The starting design is a nanobody (VHH) directed at a DUF2513 domain-containing protein from Clostridium perfringens. All structures and effects described here are computational predictions, judged at the interface, and none has been measured.

Target sequence: MRLNPDCIRDILLFVEDNTDYEKDCVSSDEILAALSNYDKNTLFYHISKMYSAELFDDVYYSDDEVDLVSSLSWTGHAYLDNIRDNNLWAKTKSAAGKFASISLPILIQKAADIATLSLSNS

Starting nanobody: QVQLQESGGGLVQAGGSLRLSCAASGYTSSIVQTGWYRQAPGKEREFVAAIYRRGFTKYADSVKGRFTISRDNAKNTVYLQMNSLKPEDTAVYYCAARLRGETRPSYWGQGTQVTVSS

A model of the two together, with the target as the first chain:
Amino acid sequence: MRLNPDCIRDILLFVEDNTDYEKDCVSSDEILAALSNYDKNTLFYHISKMYSAELFDDVYYSDDEVDLVSSLSWTGHAYLDNIRDNNLWAKTKSAAGKFASISLPILIQKAADIATLSLSNS
Amino acid sequence: QVQLQESGGGLVQAGGSLRLSCAASGYTSSIVQTGWYRQAPGKEREFVAAIYRRGFTKYADSVKGRFTISRDNAKNTVYLQMNSLKPEDTAVYYCAARLRGETRPSYWGQGTQVTVSS
């Protein structure tokens, strides 16, 4: 399955909005209900790849399925902050859209580069 | 590496109780989740229960309310308390560890037999 950058961003936004020091995980059922425009196969694939890219502190699995997703890691927060602004997000997607697929670590680095250039131009 | 050693299996009458132990050794700091699985003769291995590093627990529907998973971090040991045992609980019980970054357990114990007589 090709990675969908919008799906990744939607998951990051949901997890950020629904976790804090006291509630440090969200359930897969909460994610499926909130992001119902994506099916389970798509969401679980993206969550597992995002975990491999270290965007979450932890992901827990029961019977080979995603059960709980932790709060964002430092890397997850940094990436989301670079793409939260719609203008930076559009630039990030444009930079990635010239390829049939792009690795998530490279997409994270491009988002950081674009955000840095935006600060330099202000 | 991680090594897992199960103990506490045996023969018990229906309605009885048994406590399984899973002692972990080696690079145990990498374990984010420890689980129990069981396999009856001629059947596929099935999930029973898990305990997560953060302390959350998950149970298969067939054991909810009867089995309790717990952890003693000082001993690097996970326990499965099995109450109200039924003949259909008869199986080899395996302890399994999932490491950071994995989606499935990569370390397994040798298994311990649980036999529930009617």

Residues are numbered sequentially along each chain, not by an antibody scheme.

The nanobody sits on target strands bordered by acidic residues. Its CDR2 residues Tyr52, Arg54, Phe56 and Lys58 meet a surface that includes the target's Tyr60, Leu68 and several aspartates. Gln33 in CDR1 and Arg98 in CDR3 hydrogen-bond to the target backbone, while framework residue Phe47 rests against the target's Ser62 and Asp63. Each new design is made from, and compared with, the best so far, called the reference.

## Design 1: Phe56→Trp/Arg98→Lys

The binder's Phe56 lies against the target's Cys25 and Leu68, while Arg98 hydrogen-bonds to the target's Val59 backbone and touches its Tyr61. With both edits in place, predicted binding is far weaker than for the reference. No reliable pose emerges. Tryptophan is bulkier and lysine offers fewer hydrogen-bonding options, but their effects cannot be separated.

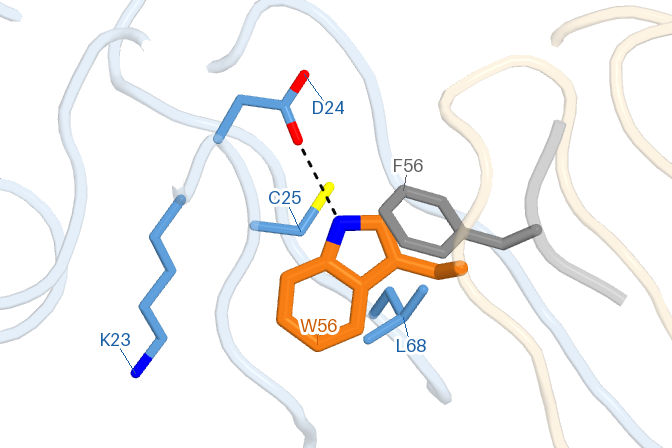
Phe56→Trp near target Asp24, Cys25 and Leu68, with the old side chain gray, the new one orange and the target blue. Here and below, any dashes link polar atoms that lie close in one sampled model; a bond that most other predictions lack is treated as absent in the text.

## Design 2: Val32→Tyr/Tyr52→Phe

Val32 only grazes the target's Tyr51, Asp58 and Tyr60. Tyr52 nestles against the target's Tyr60, Asp67 and Leu68, hydrogen-bonding to Asp67. If these edits were made, binding would probably be severely compromised. The model cannot place the nanobody with confidence. Crowding at position 32, the missing hydroxyl at 52, or both could be responsible.

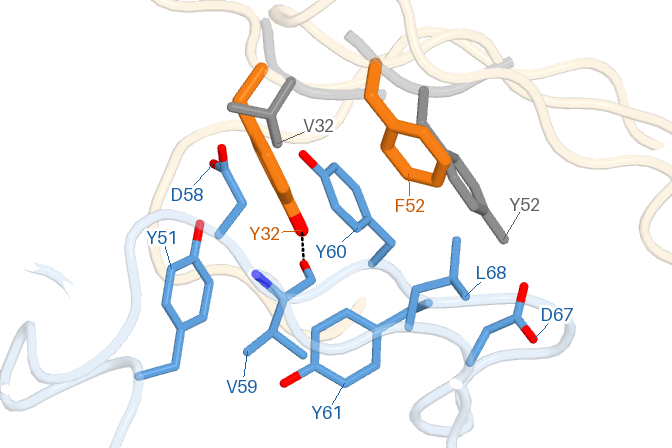
Val32→Tyr/Tyr52→Phe near target Tyr51, Asp58, Tyr60, Asp67 and Leu68.

## Design 3: Arg98→Ser

This edit shortens the CDR3 side chain that reaches the target's Val59 backbone and Tyr61. The predicted direction for binding is downward. Ser98 makes no lasting contact, probably for lack of reach. The binder's Thr103 gains a hydrogen bond to target Asp64, but Gly101 loses its backbone bond to target Tyr51, and Phe47 leaves target Asp63.

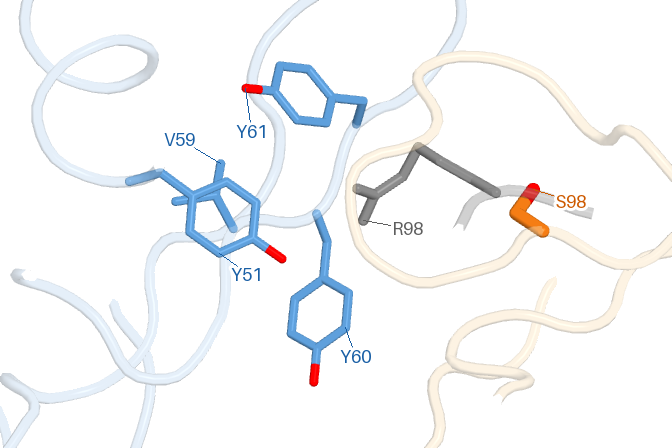
Arg98→Ser near target Val59, Tyr60 and Tyr61.

## Design 4: Tyr52→Trp/Phe56→Leu

Both CDR2 rings touch the target's Leu68, and Tyr52 also bonds to its Asp67. With one enlarged and the other made aliphatic, modelled binding is much weaker. There is no dependable pose to inspect. The pair may fit poorly around that leucine, though neither edit can be singled out.

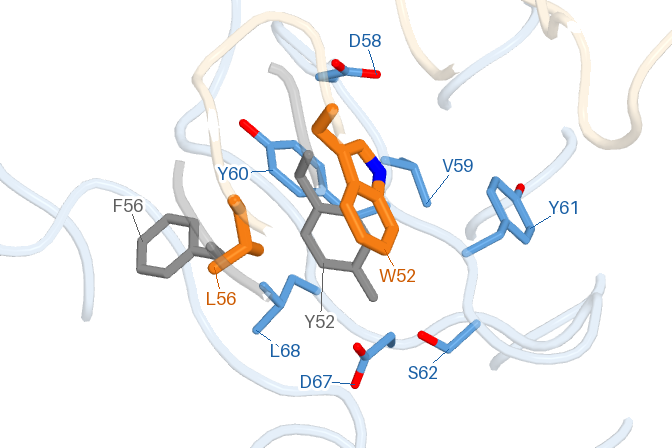
Tyr52→Trp/Phe56→Leu near target Tyr60, Asp67 and Leu68.

## Design 5: Phe56→Tyr

This edit adds a hydroxyl to the ring lying against the target's Cys25 and Leu68. Binding would probably be improved by it. Tyr56 keeps both contacts and hydrogen-bonds to target Asp24, while the binder's Gln33 gains contact with target Tyr60. The likely benefit is a new polar bond at no cost in packing. This design becomes the reference.

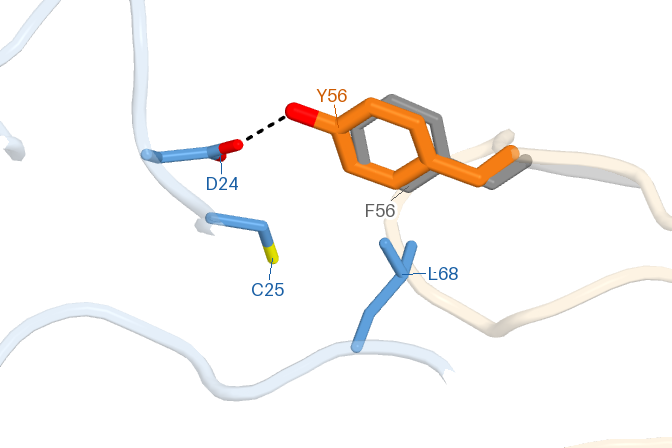
Phe56→Tyr near target Asp24, Cys25 and Leu68.

## Design 6: Tyr52→Leu

Leucine replaces the ring that touches the target's Tyr60, Asp67 and Leu68 and bonds to Asp67. Predicted binding moves sharply downward, and no trustworthy pose is found. Leucine offers neither a flat face nor a hydroxyl, which suggests that hydrophobicity alone is insufficient here.

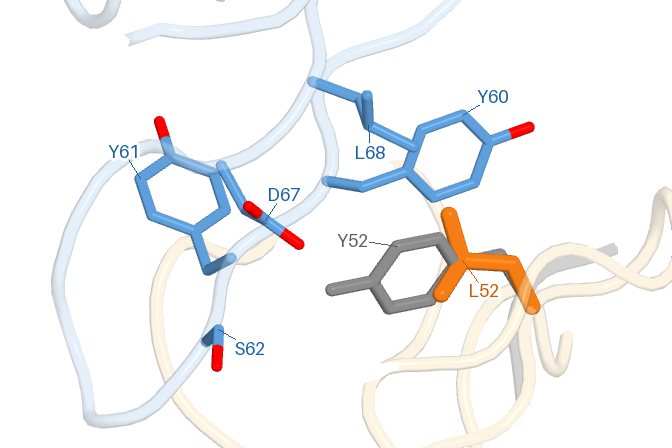
Tyr52→Leu near target Tyr60, Asp67 and Leu68.

## Design 7: Gln33→Leu

In the reference, Gln33 leans on the target's Tyr60 and hydrogen-bonds to the backbone of its Tyr61. With leucine in place, computed binding is far weaker, and the nanobody's placement becomes uncertain. Leucine is similar in size but has no amide, so it may leave a target backbone group without a partner.

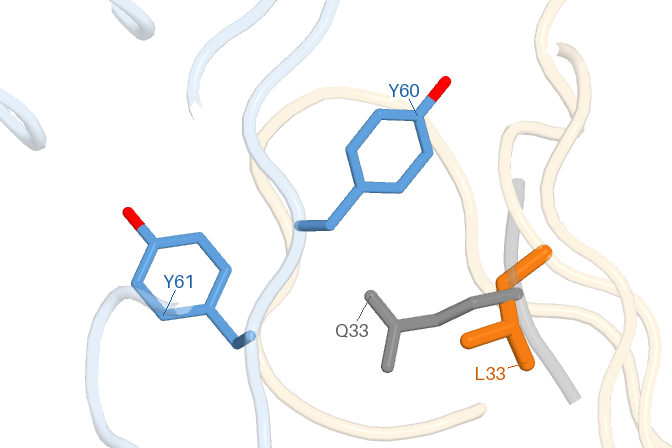
Gln33→Leu near target Tyr60 and Tyr61.

## Design 8: Gln33→Arg/Arg100→Leu

Gln33 supplies that same backbone bond, whereas Arg100 in CDR3 only brushes the target's Tyr51. If both edits were made, binding would probably suffer badly. No convincing complex is predicted. Arginine can donate hydrogen bonds but may be too long for position 33, although the edit at 100 could also contribute.

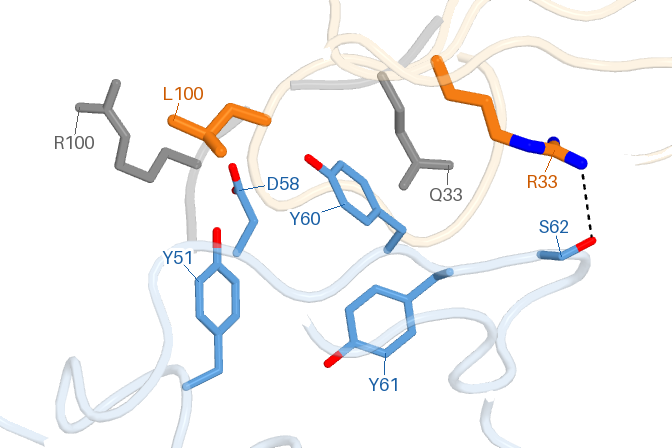
Gln33→Arg/Arg100→Leu near target Tyr51, Tyr60 and Tyr61.

## Design 9: Gln33→Val

A short, branched side chain replaces the glutamine that meets the target's Tyr60 and Tyr61. The expected direction is steeply downward, again without a settled pose. Together, the variants at position 33 suggest a need for both glutamine's length and its polar tip.

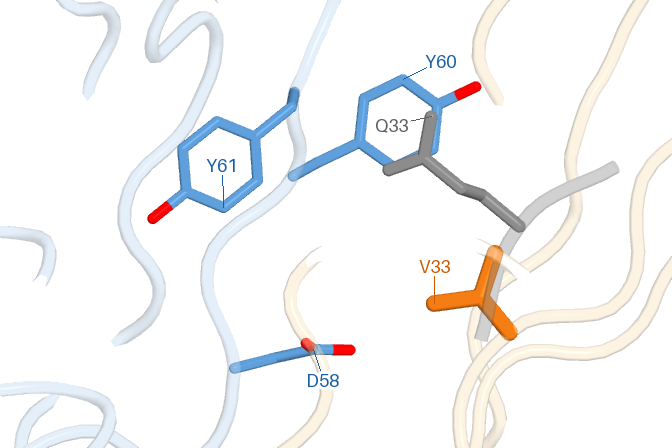
Gln33→Val near target Asp58, Tyr60 and Tyr61.

## Design 10: Arg54→Leu

The binder's Arg54 forms salt bridges with the target's Asp24, Asp57 and Asp58, lies against Asp24 and Tyr60, and makes a backbone hydrogen bond with Tyr60. With leucine in place, predicted binding is about the same as for the reference. Leu54 keeps only the packing against target Tyr60, and Gln33 loses touch with that ring. The contacts do not explain so little change, though salt bridges exposed to water often contribute little overall. The reference keeps Arg54.

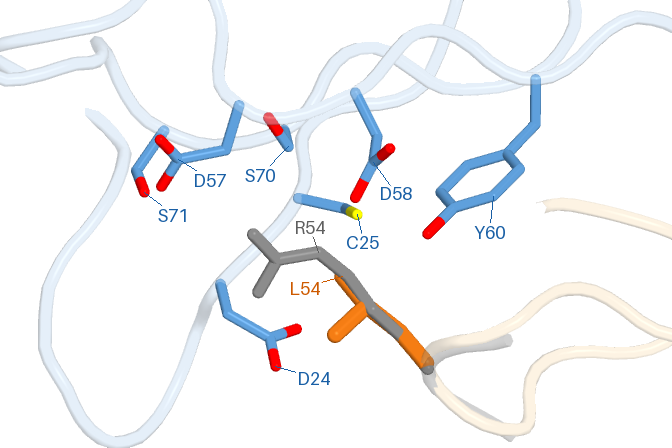
Arg54→Leu near target Asp24, Asp57, Asp58 and Tyr60.

## Design 11: Tyr52→Ile

Isoleucine takes the place of the tyrosine that touches the target's Tyr60, Asp67 and Leu68. Binding would probably be heavily compromised. Ile52 still reaches Tyr60 and Leu68, but no longer Asp67. The binder's Gln33 and Arg54 both lose packing against target Tyr60, and Arg54 loses its bridge to target Asp58. The tyrosine thus seems to help organize its neighbors.

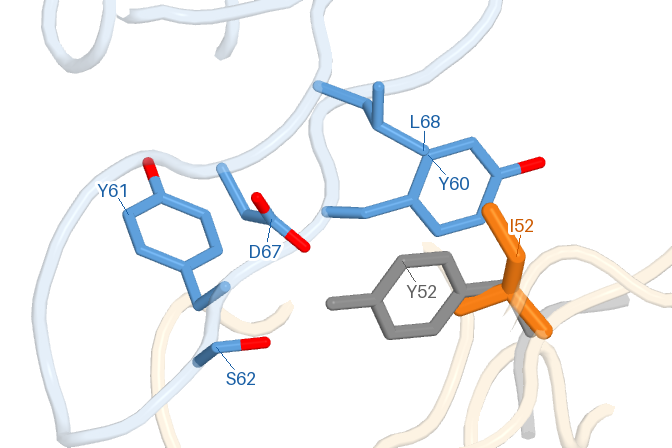
Tyr52→Ile near target Tyr60, Asp67 and Leu68.

## Design 12: Val32→Ile

This edit adds one carbon to a CDR1 residue that barely reaches the target's Tyr51, Asp58 and Tyr60. Predicted binding moves in neither direction. Ile32 now rests against Asp58 and Tyr60, but the extra contact apparently brings no net benefit. Val32 stays in the reference.

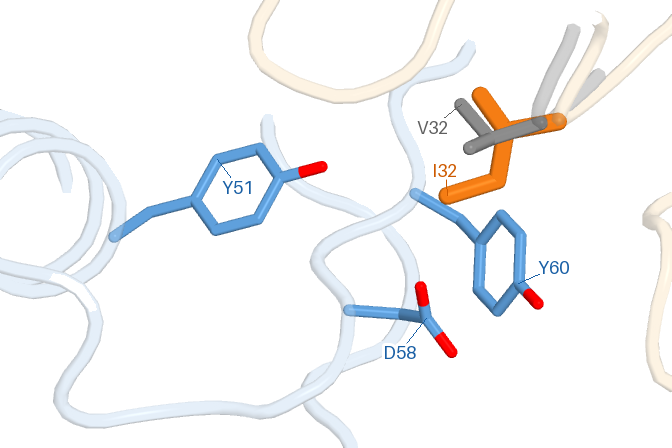
Val32→Ile near target Tyr51, Asp58 and Tyr60.

## Design 13: Tyr52→Phe/Arg54→Leu

Tyr52 hydrogen-bonds to the target's Asp67, and Arg54 pairs with its Asp24, Asp57 and Asp58. With both replaced, modelled binding is far weaker, and no credible pose remains. Since Arg54→Leu alone changed little, suspicion falls on the lost hydroxyl, or on removing both sets of polar contacts at once.

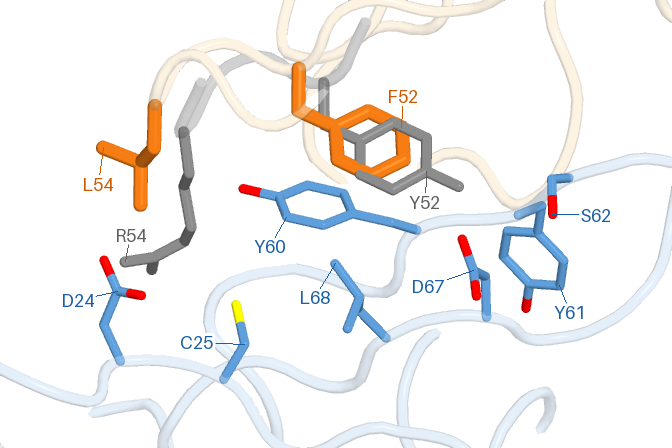
Tyr52→Phe/Arg54→Leu near target Asp24, Tyr60, Asp67 and Leu68.

## Design 14: Tyr56→Ile

Tyr56 bonds to the target's Asp24 and covers its Cys25 and Leu68. If isoleucine were substituted, binding would probably be compromised. Ile56 retains only Leu68, and the binder's Gln33 slips off target Tyr60. The shorter side chain seems unable to span the patch.

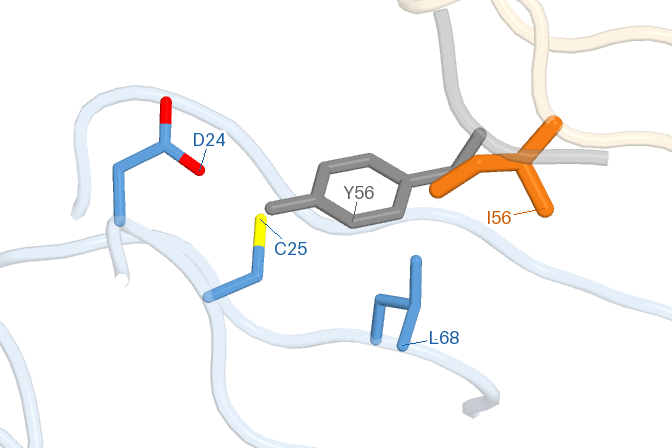
Tyr56→Ile near target Asp24, Cys25 and Leu68.

## Design 15: Val32→Lys/Tyr56→Asp

Charges replace Val32, which skims the target's Asp58, and Tyr56, which meets its Asp24, Cys25 and Leu68. The predicted direction is strongly downward. Lys32 forms a salt bridge with target Asp58, but the binder's Arg54 loses its own bridge there, along with its packing against target Asp24. Asp56 touches only Leu68. Repulsion from Asp24 and competition for Asp58 are both plausible causes.

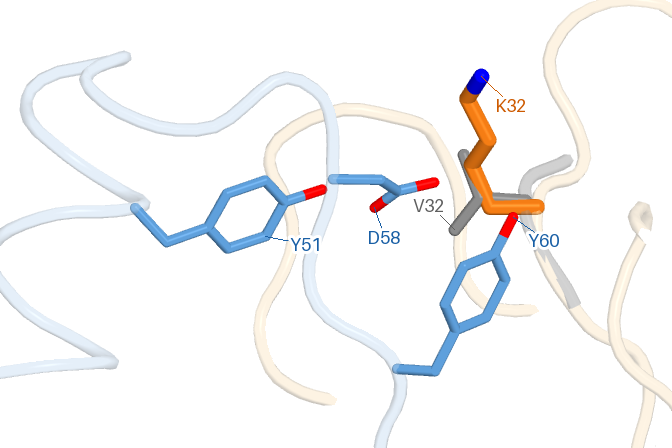
Val32→Lys near target Tyr51, Asp58 and Tyr60.

## Design 16: Tyr56→Arg

A positive side chain replaces the ring that bonds to the target's Asp24 and lies over its Cys25 and Leu68. With this edit in place, computed binding is much weaker. Arg56 forms a salt bridge with Asp24 but abandons the other two residues. The binder's Arg54 loses packing against target Asp24 and Tyr60, and Gln33 also leaves Tyr60. A charge pair appears to be a poor trade for the ring's packing.

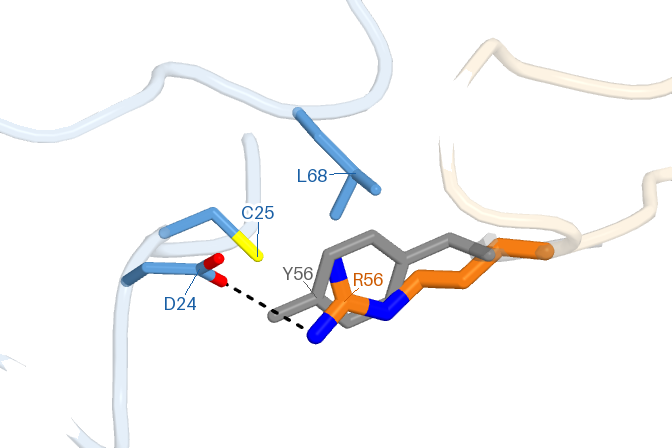
Tyr56→Arg near target Asp24, Cys25 and Leu68.

## Design 17: Tyr56→Met

Flexible methionine replaces the tyrosine at the target's Asp24, Cys25 and Leu68. Binding would probably be impaired. Met56 touches target Tyr60 and Leu68 but misses Cys25 and Asp24. The binder's Gln33 loses contact with target Tyr60, and Arg54 its packing against target Asp24. Even a long hydrophobic chain seems unable to stand in for the ring.

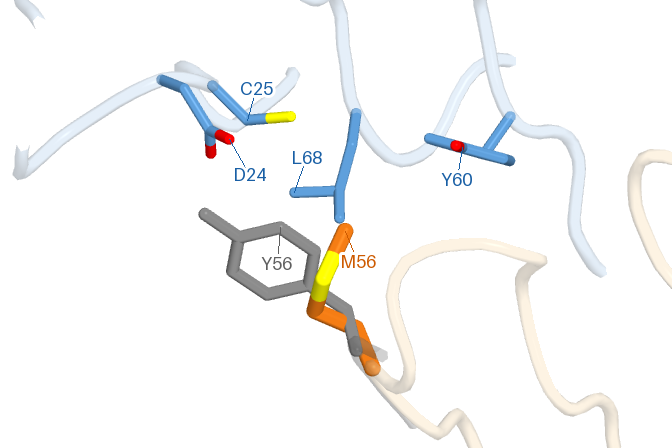
Tyr56→Met near target Asp24, Cys25, Tyr60 and Leu68.

## Design 18: Gly101→Leu/Thr103→Gln

In CDR3, Gly101 hydrogen-bonds through its backbone to the target's Tyr51, and Thr103 touches the target's Tyr61. The predicted direction for binding is upward. Leu101 keeps the backbone bond and settles against target Tyr51 and Glu54, Gln103 stays on Tyr61, and the binder's Arg100 gains a salt bridge to Glu54. Covering more target surface may explain the gain, but neither edit is tested alone. Both are carried into the new reference.

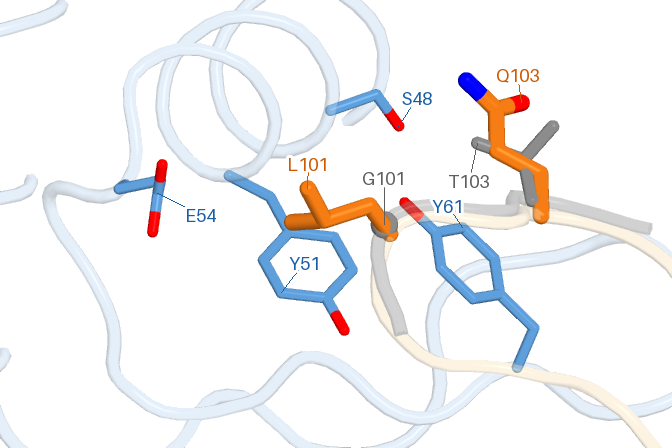
Gly101→Leu/Thr103→Gln near target Ser48, Tyr51, Glu54 and Tyr61.

## Design 19: Tyr52→Phe

This edit removes only the hydroxyl from the ring that touches the target's Tyr60, Asp67 and Leu68. With it in place, predicted binding is weaker than for the reference. Phe52 preserves all three packing contacts but cannot hydrogen-bond to Asp67, which points to that bond as useful in itself. Tyr52 is retained.

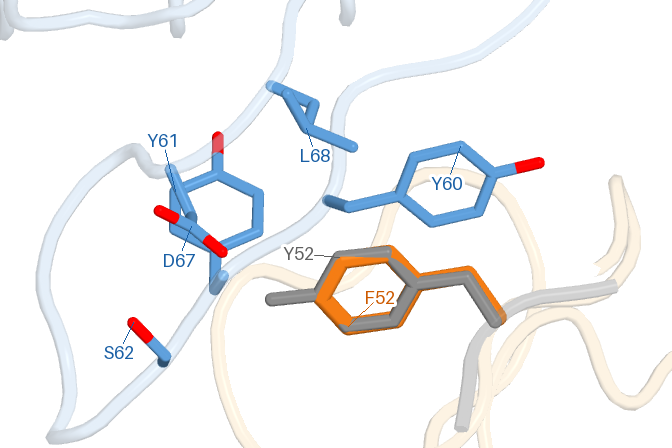
Tyr52→Phe near target Tyr60, Asp67 and Leu68.

## The resulting nanobody

The best overall is design 18, carrying Phe56→Tyr/Gly101→Leu/Thr103→Gln. It is predicted to bind far better than the starting design, with moderate confidence in the modelled interface.

Final sequence: QVQLQESGGGLVQAGGSLRLSCAASGYTSSIVQTGWYRQAPGKEREFVAAIYRRGYTKYADSVKGRFTISRDNAKNTVYLQMNSLKPEDTAVYYCAARLRLEQRPSYWGQGTQVTVSS

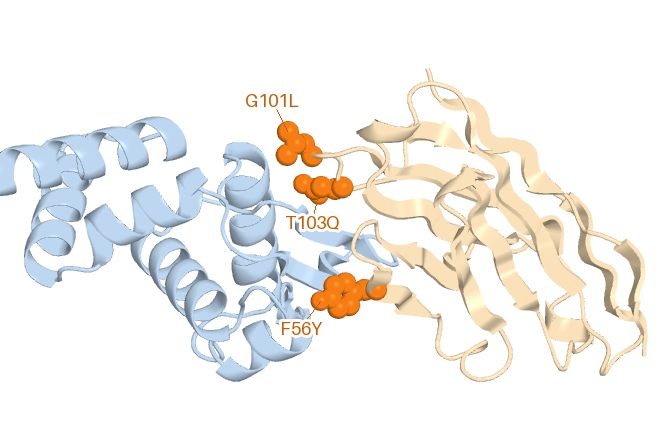
The final complex, with the target pale blue, the binder pale orange and the side chains that differ from the start as orange spheres.

## What this target wants

The predictions favor tyrosines at binder positions 52 and 56. Both rings lie against the target's Leu68, and their hydroxyls bond to its Asp67 and Asp24, respectively. They also favor glutamine at 33 and arginine at 98, which reach the target backbone at Tyr61 and Val59. In CDR3, Leu101 and Gln103 are favored as a pair, meeting the target's Tyr51, Glu54 and Tyr61.

The binder's Arg54, Lys58, Arg100 and Arg104 complement the acidic surface, yet salt bridges are an unreliable guide to predicted affinity: position 54 accepts leucine, and arginine at 56 fares badly despite forming one. Position 32 tolerates valine or isoleucine. The models argue against non-aromatic residues at 52 or 56, dropping either hydroxyl, putting a nonpolar residue at 33, and shortening 98 to serine.